Antibody substitutions against a Lichenibacterium DUF6894 protein

The target is a DUF6894 domain-containing protein from Lichenibacterium, possibly a single domain of it: MLFFFDTDDGEHRVADSSGTELPNETEAVEEAVSLLRDLSHAGVAPGAARAFAVRVRGPGGEDLYAATLQLRIERLG

The starting antibody Fv, with its heavy chain (HC) and light chain (LC) each numbered sequentially: VH: EVQLLESGGGLVQPGGSLRLTCATSGFIIRRYALSWVRQAPGKGLEWVSSYGGRSGNTYYADSVKGRFTISRDNSKSTLSLHMNSLRAEDSALYFCAKGHPLPGGPSFFFSWGQGTLVTVSS VL: DIQMTQSPSTLSASVGDRVTITCRASQSVGDRLAWYQQKPGKAPKLLIYTADQLESGVPSRFSGSGSGTEFTLTISSLQPDDFATYYCQHNLGAPITFGQGTKVEIK

Here is the predicted structure of the unmutated complex.
Amino acid sequence: MLFFFDTDDGEHRVADSSGTELPNETEAVEEAVSLLRDLSHAGVAPGAARAFAVRVRGPGGEDLYAATLQLRIERLG
Amino acid sequence: EVQLLESGGGLVQPGGSLRLTCATSGFIIRRYALSWVRQAPGKGLEWVSSYGGRSGNTYYADSVKGRFTISRDNSKSTLSLHMNSLRAEDSALYFCAKGHPLPGGPSFFFSWGQGTLVTVSS
Amino acid sequence: DIQMTQSPSTLSASVGDRVTITCRASQSVGDRLAWYQQKPGKAPKLLIYTADQLESGVPSRFSGSGSGTEFTLTISSLQPDDFATYYCQHNLGAPITFGQGTKVEIK
């Protein structure tokens, strides 16, 4: 089953035109979470916030899932 | 900081072989599409080959299919291009380039190395 | 294969000029188009991706527009640092192709 993974790391938003063959939607969600973790490698400056997102589309290009991660570094005291 | 450093270029006779290597740092290599793009002296840019990030799929320009093999070593963070049956028209500066973390095929080229020169002459 | 054709091949301009470079694809590539700047002896540098998205650190005088088969790169007020060769590139799928380049020279 062909799934498409659009990514946004807060600096670059890139649509997936190639897709990936995965057995089912559960595997597609797991892939989206893994990609989200990879995007977060970019980090965020102290005292700032950064948003990361992955949108999963199905074989017909239809939106299926959105996965988001907000990273914040807050100074205490 | 993302860094891409190509090596392995040189002078070779037609029909010969070379192995180009791109040493990478500052990112997890298996999670990005990586590509070879070449530029003949005084000419424009020509895509040669790509290694898909998470998919591991490989892609080749028609001009190099069957002669070139792209590979990736995740543990050493290197991309390689094995070039066989080299021809004069393969003479070029070969760049390594990094895409965005997509699971699928080739991407836009967000970071580039400085290139390694391949000269094929009789 | 999708052919990318740039015009003009060479452009002479003065500092302060508005410069427009055109890229035409032989079939629709949607918004899957990038623009690169290359100076002699250097690697290409990404300027614009996804037709109109400005890469981080690229001056705002650069802009991209278009979709489908026709795209433009515009430099609103040419600066000395902008004399270079510019390439468009589609990324709809393999094989990836570049335009032949547009050299922007000082008048």
């Amino acid at each position: 089953m062909l799934f498409f993974f659009d990514t946004d790391d807060g600096e670059h938003r890139v649509a997936d035109s190639s897709g990936t063959e995965l057995p089912n939607e559960t595997e597609a969600v797991e892939e989206a979470v893994s990609l989200l973790r990879d995007l977060s490698h970019a980090g965020v400056a102290p005292g700032a916030a950064r948003a990361f997102a992955v949108r999963v589309r199905g074989p017909g290009g239809e939106d299926l899932y959105a996965a988001t991660l907000q990273l914040r570094i807050e100074r205490l005291g | 900081e993302v860094q891409l450093l190509e090596s392995g270029g040189g002078l070779v006779q037609p029909g010969g072989s070379l192995r180009l290597t791109c040493a990478t740092s500052g990112f997890i290599i298996r999670r990005y599409a990586l590509s070879w793009v070449r530029q003949a002296p005084g000419k424009g840019l020509e895509w040669v080959s790509s290694y898909g990030g998470r998919s591991g799929n490989t892609y080749y320009a028609d001009s190099v299919k069957g002669r070139f093999t792209i590979s990736r070593d995740n543990s050493k963070s290197t991309l390689s291009l094995h070039m066989n049956s080299l021809r004069a028209e393969d003479s070029a500066l070969y760049f390594c380039a990094k895409g965005h973390p997509l699971p699928g095929g080739p991407s836009f080229f967000f970071s580039w190395g400085q290139g390694t020169l391949v000269t094929v002459s009789s | 294969d999708i052919q990318m054709t740039q015009s003009p091949s060479t452009l002479s301009a003065s500092v302060g000029d508005r410069v427009t470079i055109t890229c035409r694809a032989s079939q629709s590539v949607g918004d899957r188009l990038a623009w690169y700047q290359q100076k002699p002896g250097k690697a290409p540098k990404l300027l614009i991706y996804t037709a109109d998205q400005l890469e981080s650190g690229v001056p705002s005088r650069f802009s991209g527009s278009g979709s489908g088969t026709e795209f433009t790169l515009t430099i609103s007020s040419l600066q000395p640092d902008d004399f270079a060769t510019y390439y468009c590139q589609h990324n709809l799928g393999a094989p990836i192709t570049f335009g032949q380049g547009t050299k922007v020279e000082i008048k």

Every structure and change in binding described here is a computer prediction rather than an experimental observation.

1. We begin with HC H100->A in CDR-H3 and LC R32->D in CDR-L1. The starting antibody has no reliable pose, so neither old residue has a known partner. The pair is predicted to improve binding, and this design becomes the current lead. HC A100 rests against target V14, and LC D32 hydrogen-bonds to target S17. A smaller side chain may let the target's loop come closer, though either substitution could be responsible.

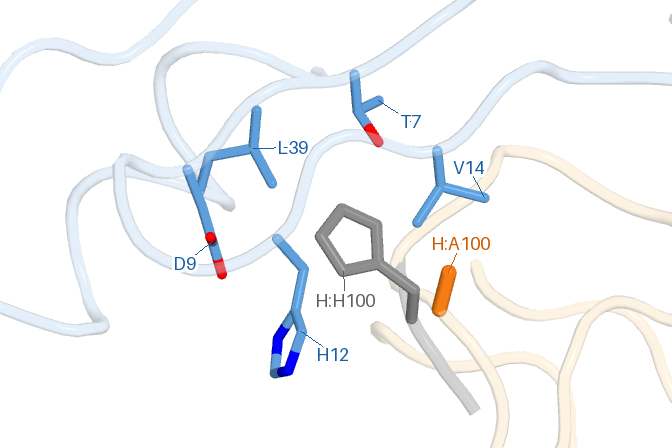
HC H100->A near target T7, D9, H12, V14 and L39, with the old side chain in gray, the new one in orange and target residues in blue. Each close-up shows one of several predicted models, with close polar atoms joined by dashes; the discussion ignores those that don't recur across predictions.

2. Next come HC I29->L and A33->G, at CDR-H1 positions without stable target contacts, and LC E55->D in CDR-L2, where the glutamate hydrogen-bonds to and lies against target H12. Predicted binding is essentially unchanged, so we keep the current lead. The shorter aspartate holds the hydrogen bond but loses the packing. HC R31 gains a salt bridge to target E31 while LC Y49 loses a backbone hydrogen bond, so gains and losses may cancel.

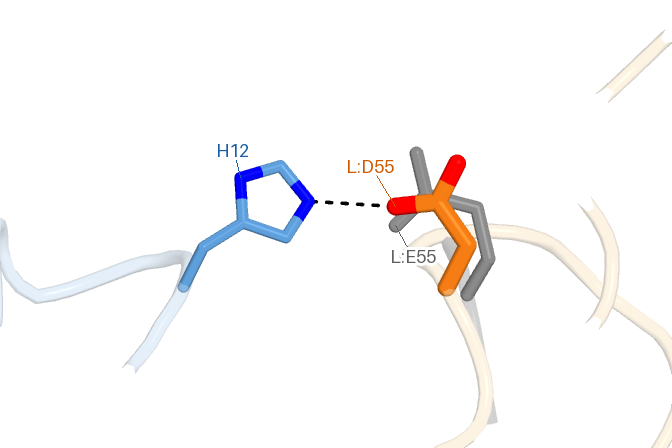
LC E55->D beside target H12.

3. Now take HC I28->T alone, at a CDR-H1 position with no lasting hold on the target. It is predicted to make little difference to binding and is not kept. Threonine finds no partner either, which probably explains the indifference.

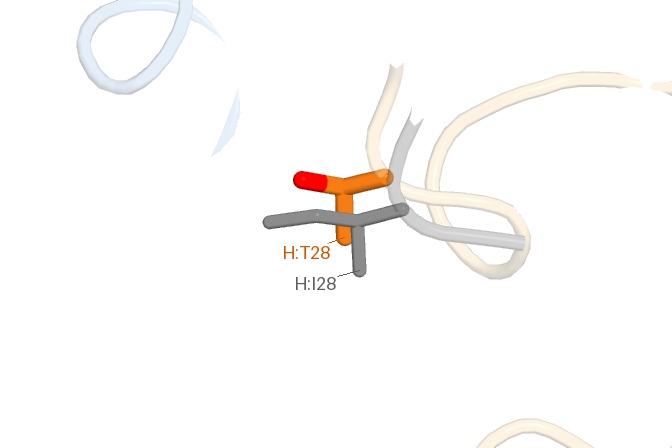
HC I28->T, with no target residue near enough to draw.

4. This design combines HC R30->N, HC P103->V and LC Y49->V. HC R30 forms a salt bridge with target D38, and HC P103, in CDR-H3, sits against target F5 and L35. LC Y49, a framework residue, leans on target H12 and hydrogen-bonds to the backbone of target E11. Predicted binding stays about level, and the current lead stands. HC N30 and LC V49 disengage, while HC V103 meets target D16. The contacts do not explain why these losses cost so little.

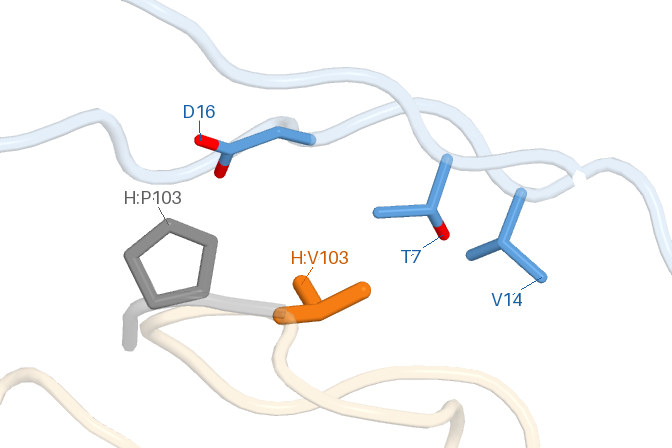
HC P103->V with target T7, V14 and D16, the old binder overlaid on the new pose.

5. HC I28->T returns with LC D32->K and LC Q53->R. Of the old residues, only LC D32 engages the target, through its hydrogen bond to S17. The combination is predicted to improve binding, and all three substitutions enter the current lead. HC T28 makes no stable contact, and LC K32 only grazes target A15 and S17. LC R53, in CDR-L2, lies along target R13 and hydrogen-bonds to its backbone. That may outweigh the repulsion between the arginines, but its contribution is not isolated.

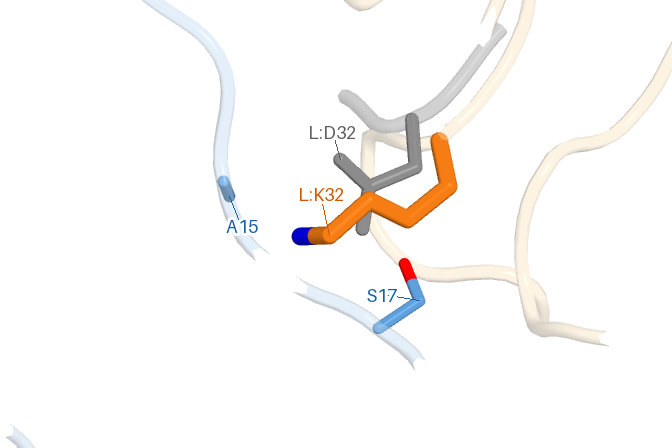
LC D32->K near target A15 and S17.

6. With LC Y49->L, we replace just the ring that rests on target H12. This is predicted to impair binding, and tyrosine stays. Leucine merely brushes target R13, and LC R53 loses its packing there. Since valine was tolerated in design 4, the ring may matter more in the present lead, perhaps by supporting the newly added LC R53.

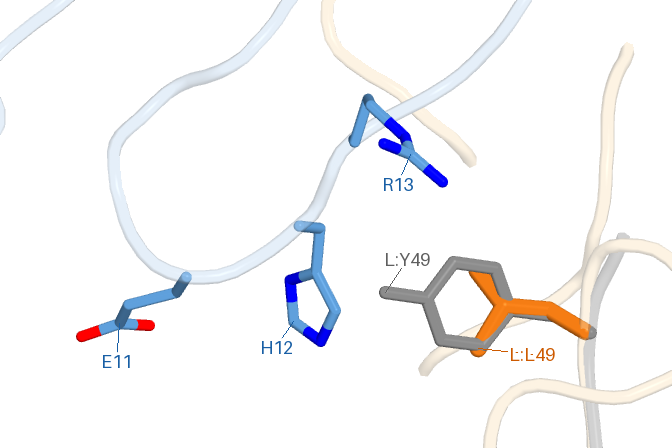
LC Y49->L alongside target E11, H12 and R13.

7. Here three aromatic residues change: HC Y59->K, HC F110->Y and LC Y49->S. HC Y59, in CDR-H2, skims target S18; HC F110, in CDR-H3, nestles against target H12 and V14; and LC Y49 also meets H12. The design is predicted to impair binding severely and is dropped. No reliable pose remains. Disturbing both rings around target H12 is a plausible cause, though we cannot divide the blame.

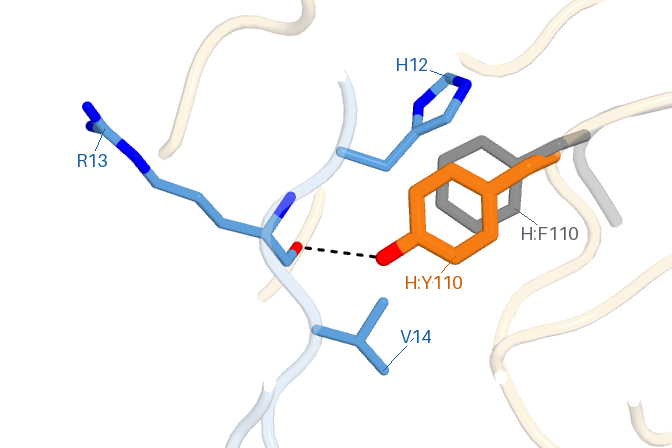
HC F110->Y with target H12, R13 and V14.

8. We pair LC Y49->N, again at the contact with target H12, with LC G93->V in CDR-L3, where glycine lightly touches target S17. Together they are predicted to impair binding, so neither is kept. The pose becomes uncertain. Asparagine offers less packing surface, and valine may crowd a loop that glycine leaves flexible.

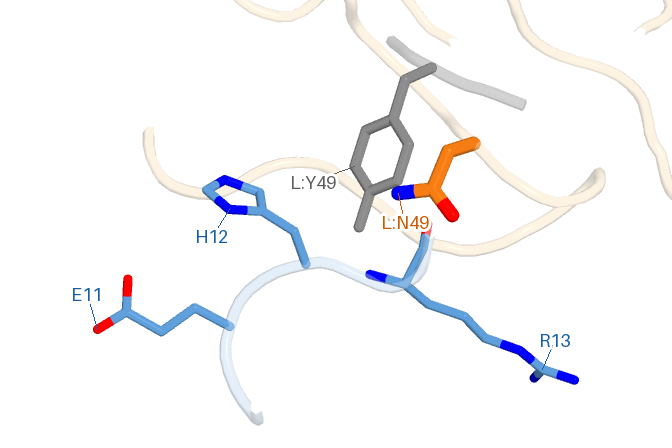
LC Y49->N near target E11, H12 and R13.

9. Consider HC R30->K, HC F108->P in CDR-H3, and the reversal LC K32->D. In the current lead, neither HC residue has a stable target contact, and LC K32 just brushes target A15 and S17. This set is predicted to improve binding and becomes the current lead. The pose shifts, and HC K30 packs and forms a salt bridge with target D38, which HC R54 releases. HC R31 leaves target H41 to engage E31, S34 and L35. HC P108 makes no lasting contact, and LC D32 only skims target S17. The gain may come from positive charges better matched to the acidic helix, with no single substitution clearly responsible.

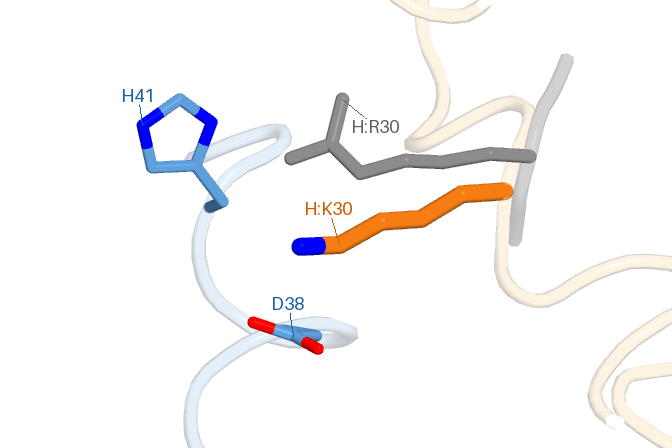
HC R30->K beside target D38 and H41.

10. HC F110->L changes only the ring lying against target H12 and V14. It is predicted to impair binding sharply, and we retain phenylalanine. Leucine reaches target H12 but loses V14, and HC K30 stops packing on target D38. A new hydrogen bond from LC Y49 to the backbone of target R13 does not compensate. Hydrophobicity alone seems insufficient here; the ring's breadth probably matters.

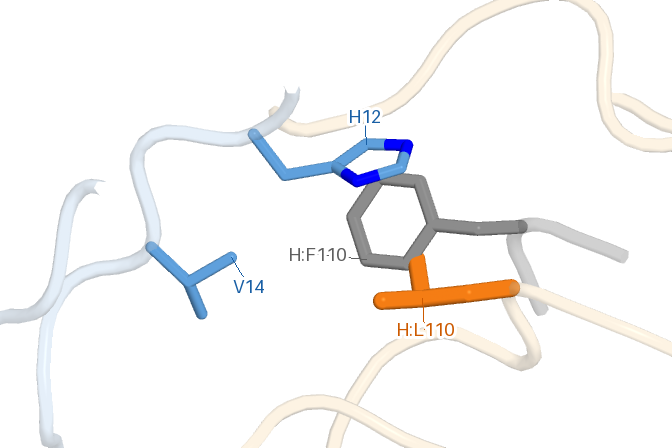
HC F110->L with target H12 and V14.

11. Now we try HC R31->Y, HC F110->R and LC R53->H. HC R31 forms salt bridges with target E31 and D38 and also contacts S34 and L35. HC F110 covers target H12 and V14, and LC R53 bonds to the backbone of target R13. The combination is predicted to impair binding greatly and is discarded. In a shifted pose, HC Y31 meets target F5, D16, T20 and L35, HC R110 bonds to target H41, and LC H53 grazes target A42 to V44. These contacts apparently cannot replace the lost salt bridges and loop packing.

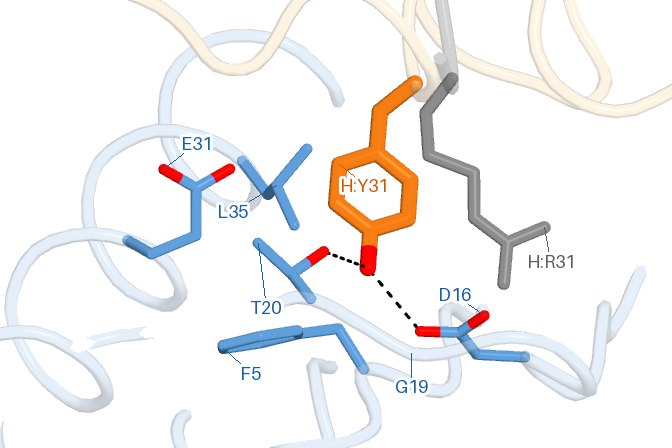
HC R31->Y with target F5, D16, G19, T20, E31 and L35, the old binder overlaid on the new pose.

12. Two neighbors change together, LC Y49->R and LC T50->P. The tyrosine rests on target H12, while the CDR-L2 threonine has no regular partner. They are predicted to impair binding markedly, leaving the current lead in place. The complex has no dependable pose. Arginine may be unwelcome near target R13, or proline may distort the antibody loop.

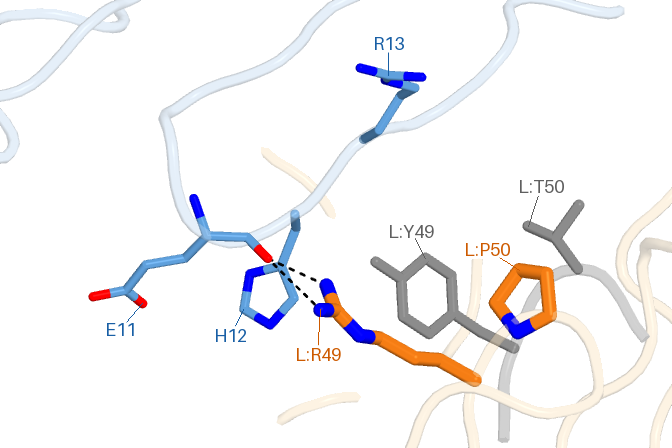
LC Y49->R and T50->P near target E11, H12 and R13.

13. HC P103->L alters a CDR-H3 proline that now sits against target D16 and G19. This single substitution is predicted to impair binding heavily and is rejected. Leucine still touches target D16, but the pose shifts, breaking the salt bridges from HC K30 to target D38 and HC R31 to target E31. Valine was tolerated in design 4, so leucine's greater length, or the altered pose since then, may be the difficulty.

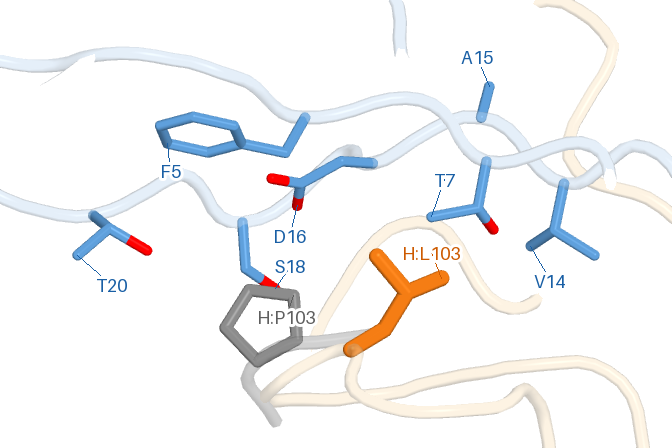
HC P103->L among target F5, T7, V14, A15, D16, S18 and T20.

14. HC G52->I adds bulk at a CDR-H2 position with no stable target contact. It is predicted to improve binding and joins the current lead. Isoleucine itself stays off the target. However, HC R54 exchanges its hydrogen bond to target T20 for one to S34, despite nearing the positive R37. HC L102 gains packing on target T7 as HC P103 leaves D16. The benefit is probably indirect, through reshaping or stiffening the antibody loops.

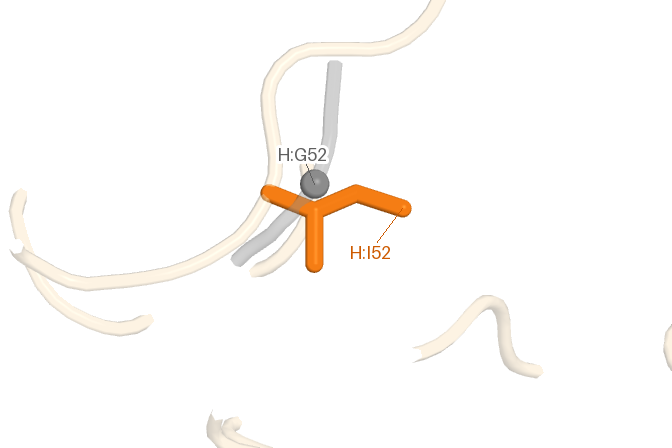
HC G52->I, with no target residue within drawing range.

15. We turn to HC G104->P, HC G105->Y and LC E55->Q. Both CDR-H3 glycines skim target S18, the first also T20, while LC E55 bonds to and packs against target H12. The design is predicted to impair binding substantially and is set aside. No convincing pose emerges. The loop may need the glycines' flexibility, or target H12 may prefer a charged partner.

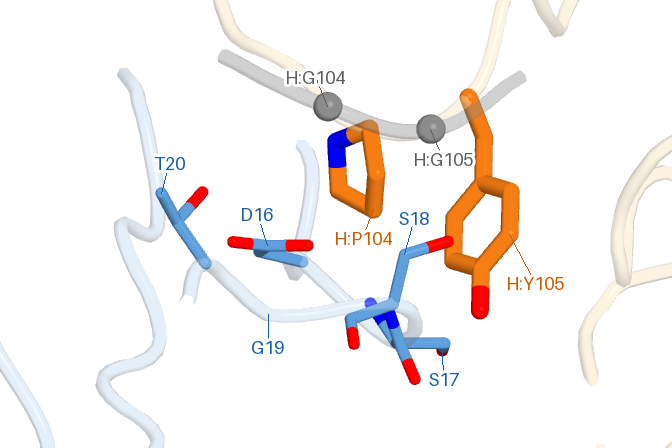
HC G104->P and G105->Y near target D16, S17, S18, G19 and T20, the variant overlaid on the earlier design's pose.

16. This design carries HC R31->E, R54->N and A100->S. Both arginines engage target E31 and S34, HC R31 also holds target D38 and L35, and the alanine touches target V14. The prediction is that these substitutions impair binding severely, so the current lead stays. HC S100 preserves its contact, but HC N54 disengages and HC E31 puts a negative charge beside target D38. Lost charge complementarity is the likeliest reason.

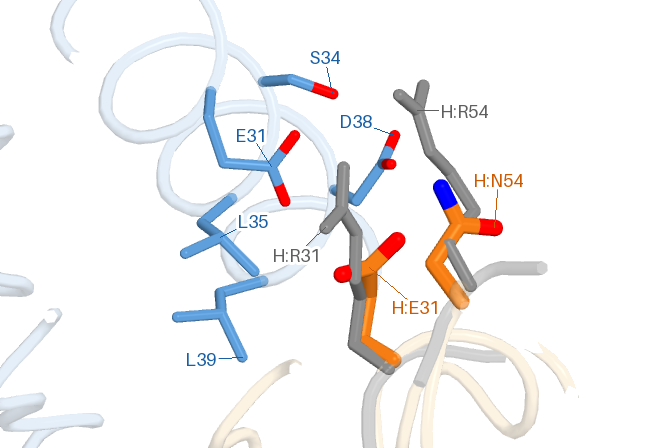
HC R31->E and R54->N with target E31, S34, L35, D38 and L39.

17. HC Y32->F removes the hydroxyl from a CDR-H1 tyrosine that hydrogen-bonds to target D9 and packs against D9 and L39. It is predicted to impair binding dramatically and is not adopted. Phenylalanine loses steady contact altogether, and HC T28 and K30 let go of target D38. The hydroxyl appears to anchor the ring and, through it, much of CDR-H1.

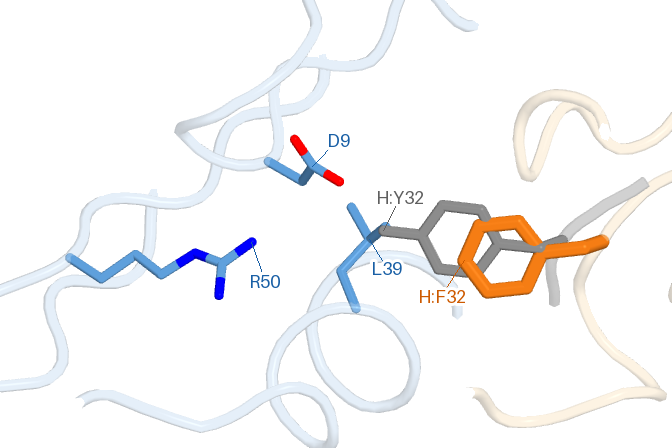
HC Y32->F near target D9, L39 and R50.

The best overall is design 14, predicted to bind far better than the start and with a confidently modelled interface. It carries HC I28->T, R30->K, G52->I, H100->A and F108->P, plus LC R32->D and Q53->R.

Its sequence is: VH: EVQLLESGGGLVQPGGSLRLTCATSGFTIKRYALSWVRQAPGKGLEWVSSYIGRSGNTYYADSVKGRFTISRDNSKSTLSLHMNSLRAEDSALYFCAKGAPLPGGPSPFFSWGQGTLVTVSS VL: DIQMTQSPSTLSASVGDRVTITCRASQSVGDDLAWYQQKPGKAPKLLIYTADRLESGVPSRFSGSGSGTEFTLTISSLQPDDFATYYCQHNLGAPITFGQGTKVEIK

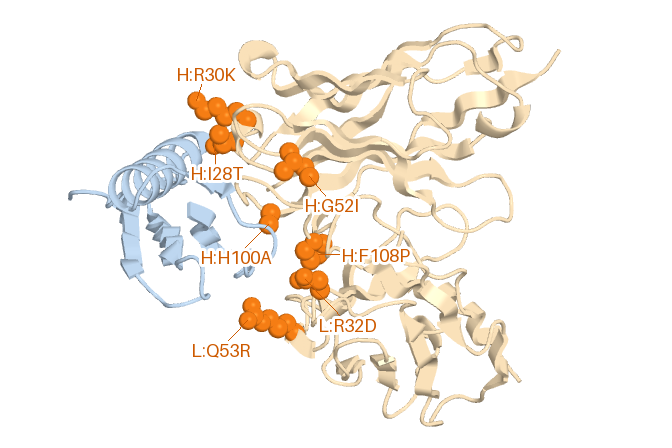
The final complex, with the target in pale blue, the binder in pale orange and side chains that differ from the start as orange spheres.

So what does this target want? Along its acidic helix, the predictions favor positive side chains: HC K30 at target D38, HC R31 at E31 and D38, and HC R54 at E31. HC T28 adds hydrogen bonds to the helix backbone, and HC Y32 supplies both a hydroxyl for target D9 and a ring for L39. Across target F5, T7 and V14, they favor the nonpolar run of HC A100, P101, L102 and P103, with HC I52 helping indirectly.

At the target's loop, the predictions favor HC F110 spanning H12 and V14, with LC Y49 and the acidic LC E55 also against H12. LC R53 and D32 offer hydrogen bonds to the backbone of target R13 and to S17, although neither is tested alone. The clearest substitutions to avoid are HC Y32->F and leucine at HC 103, HC 110 or LC 49. With less certainty, because several substitutions come together, the predictions also argue against removing the positive charges facing the helix or filling in the glycines at HC 104 and 105.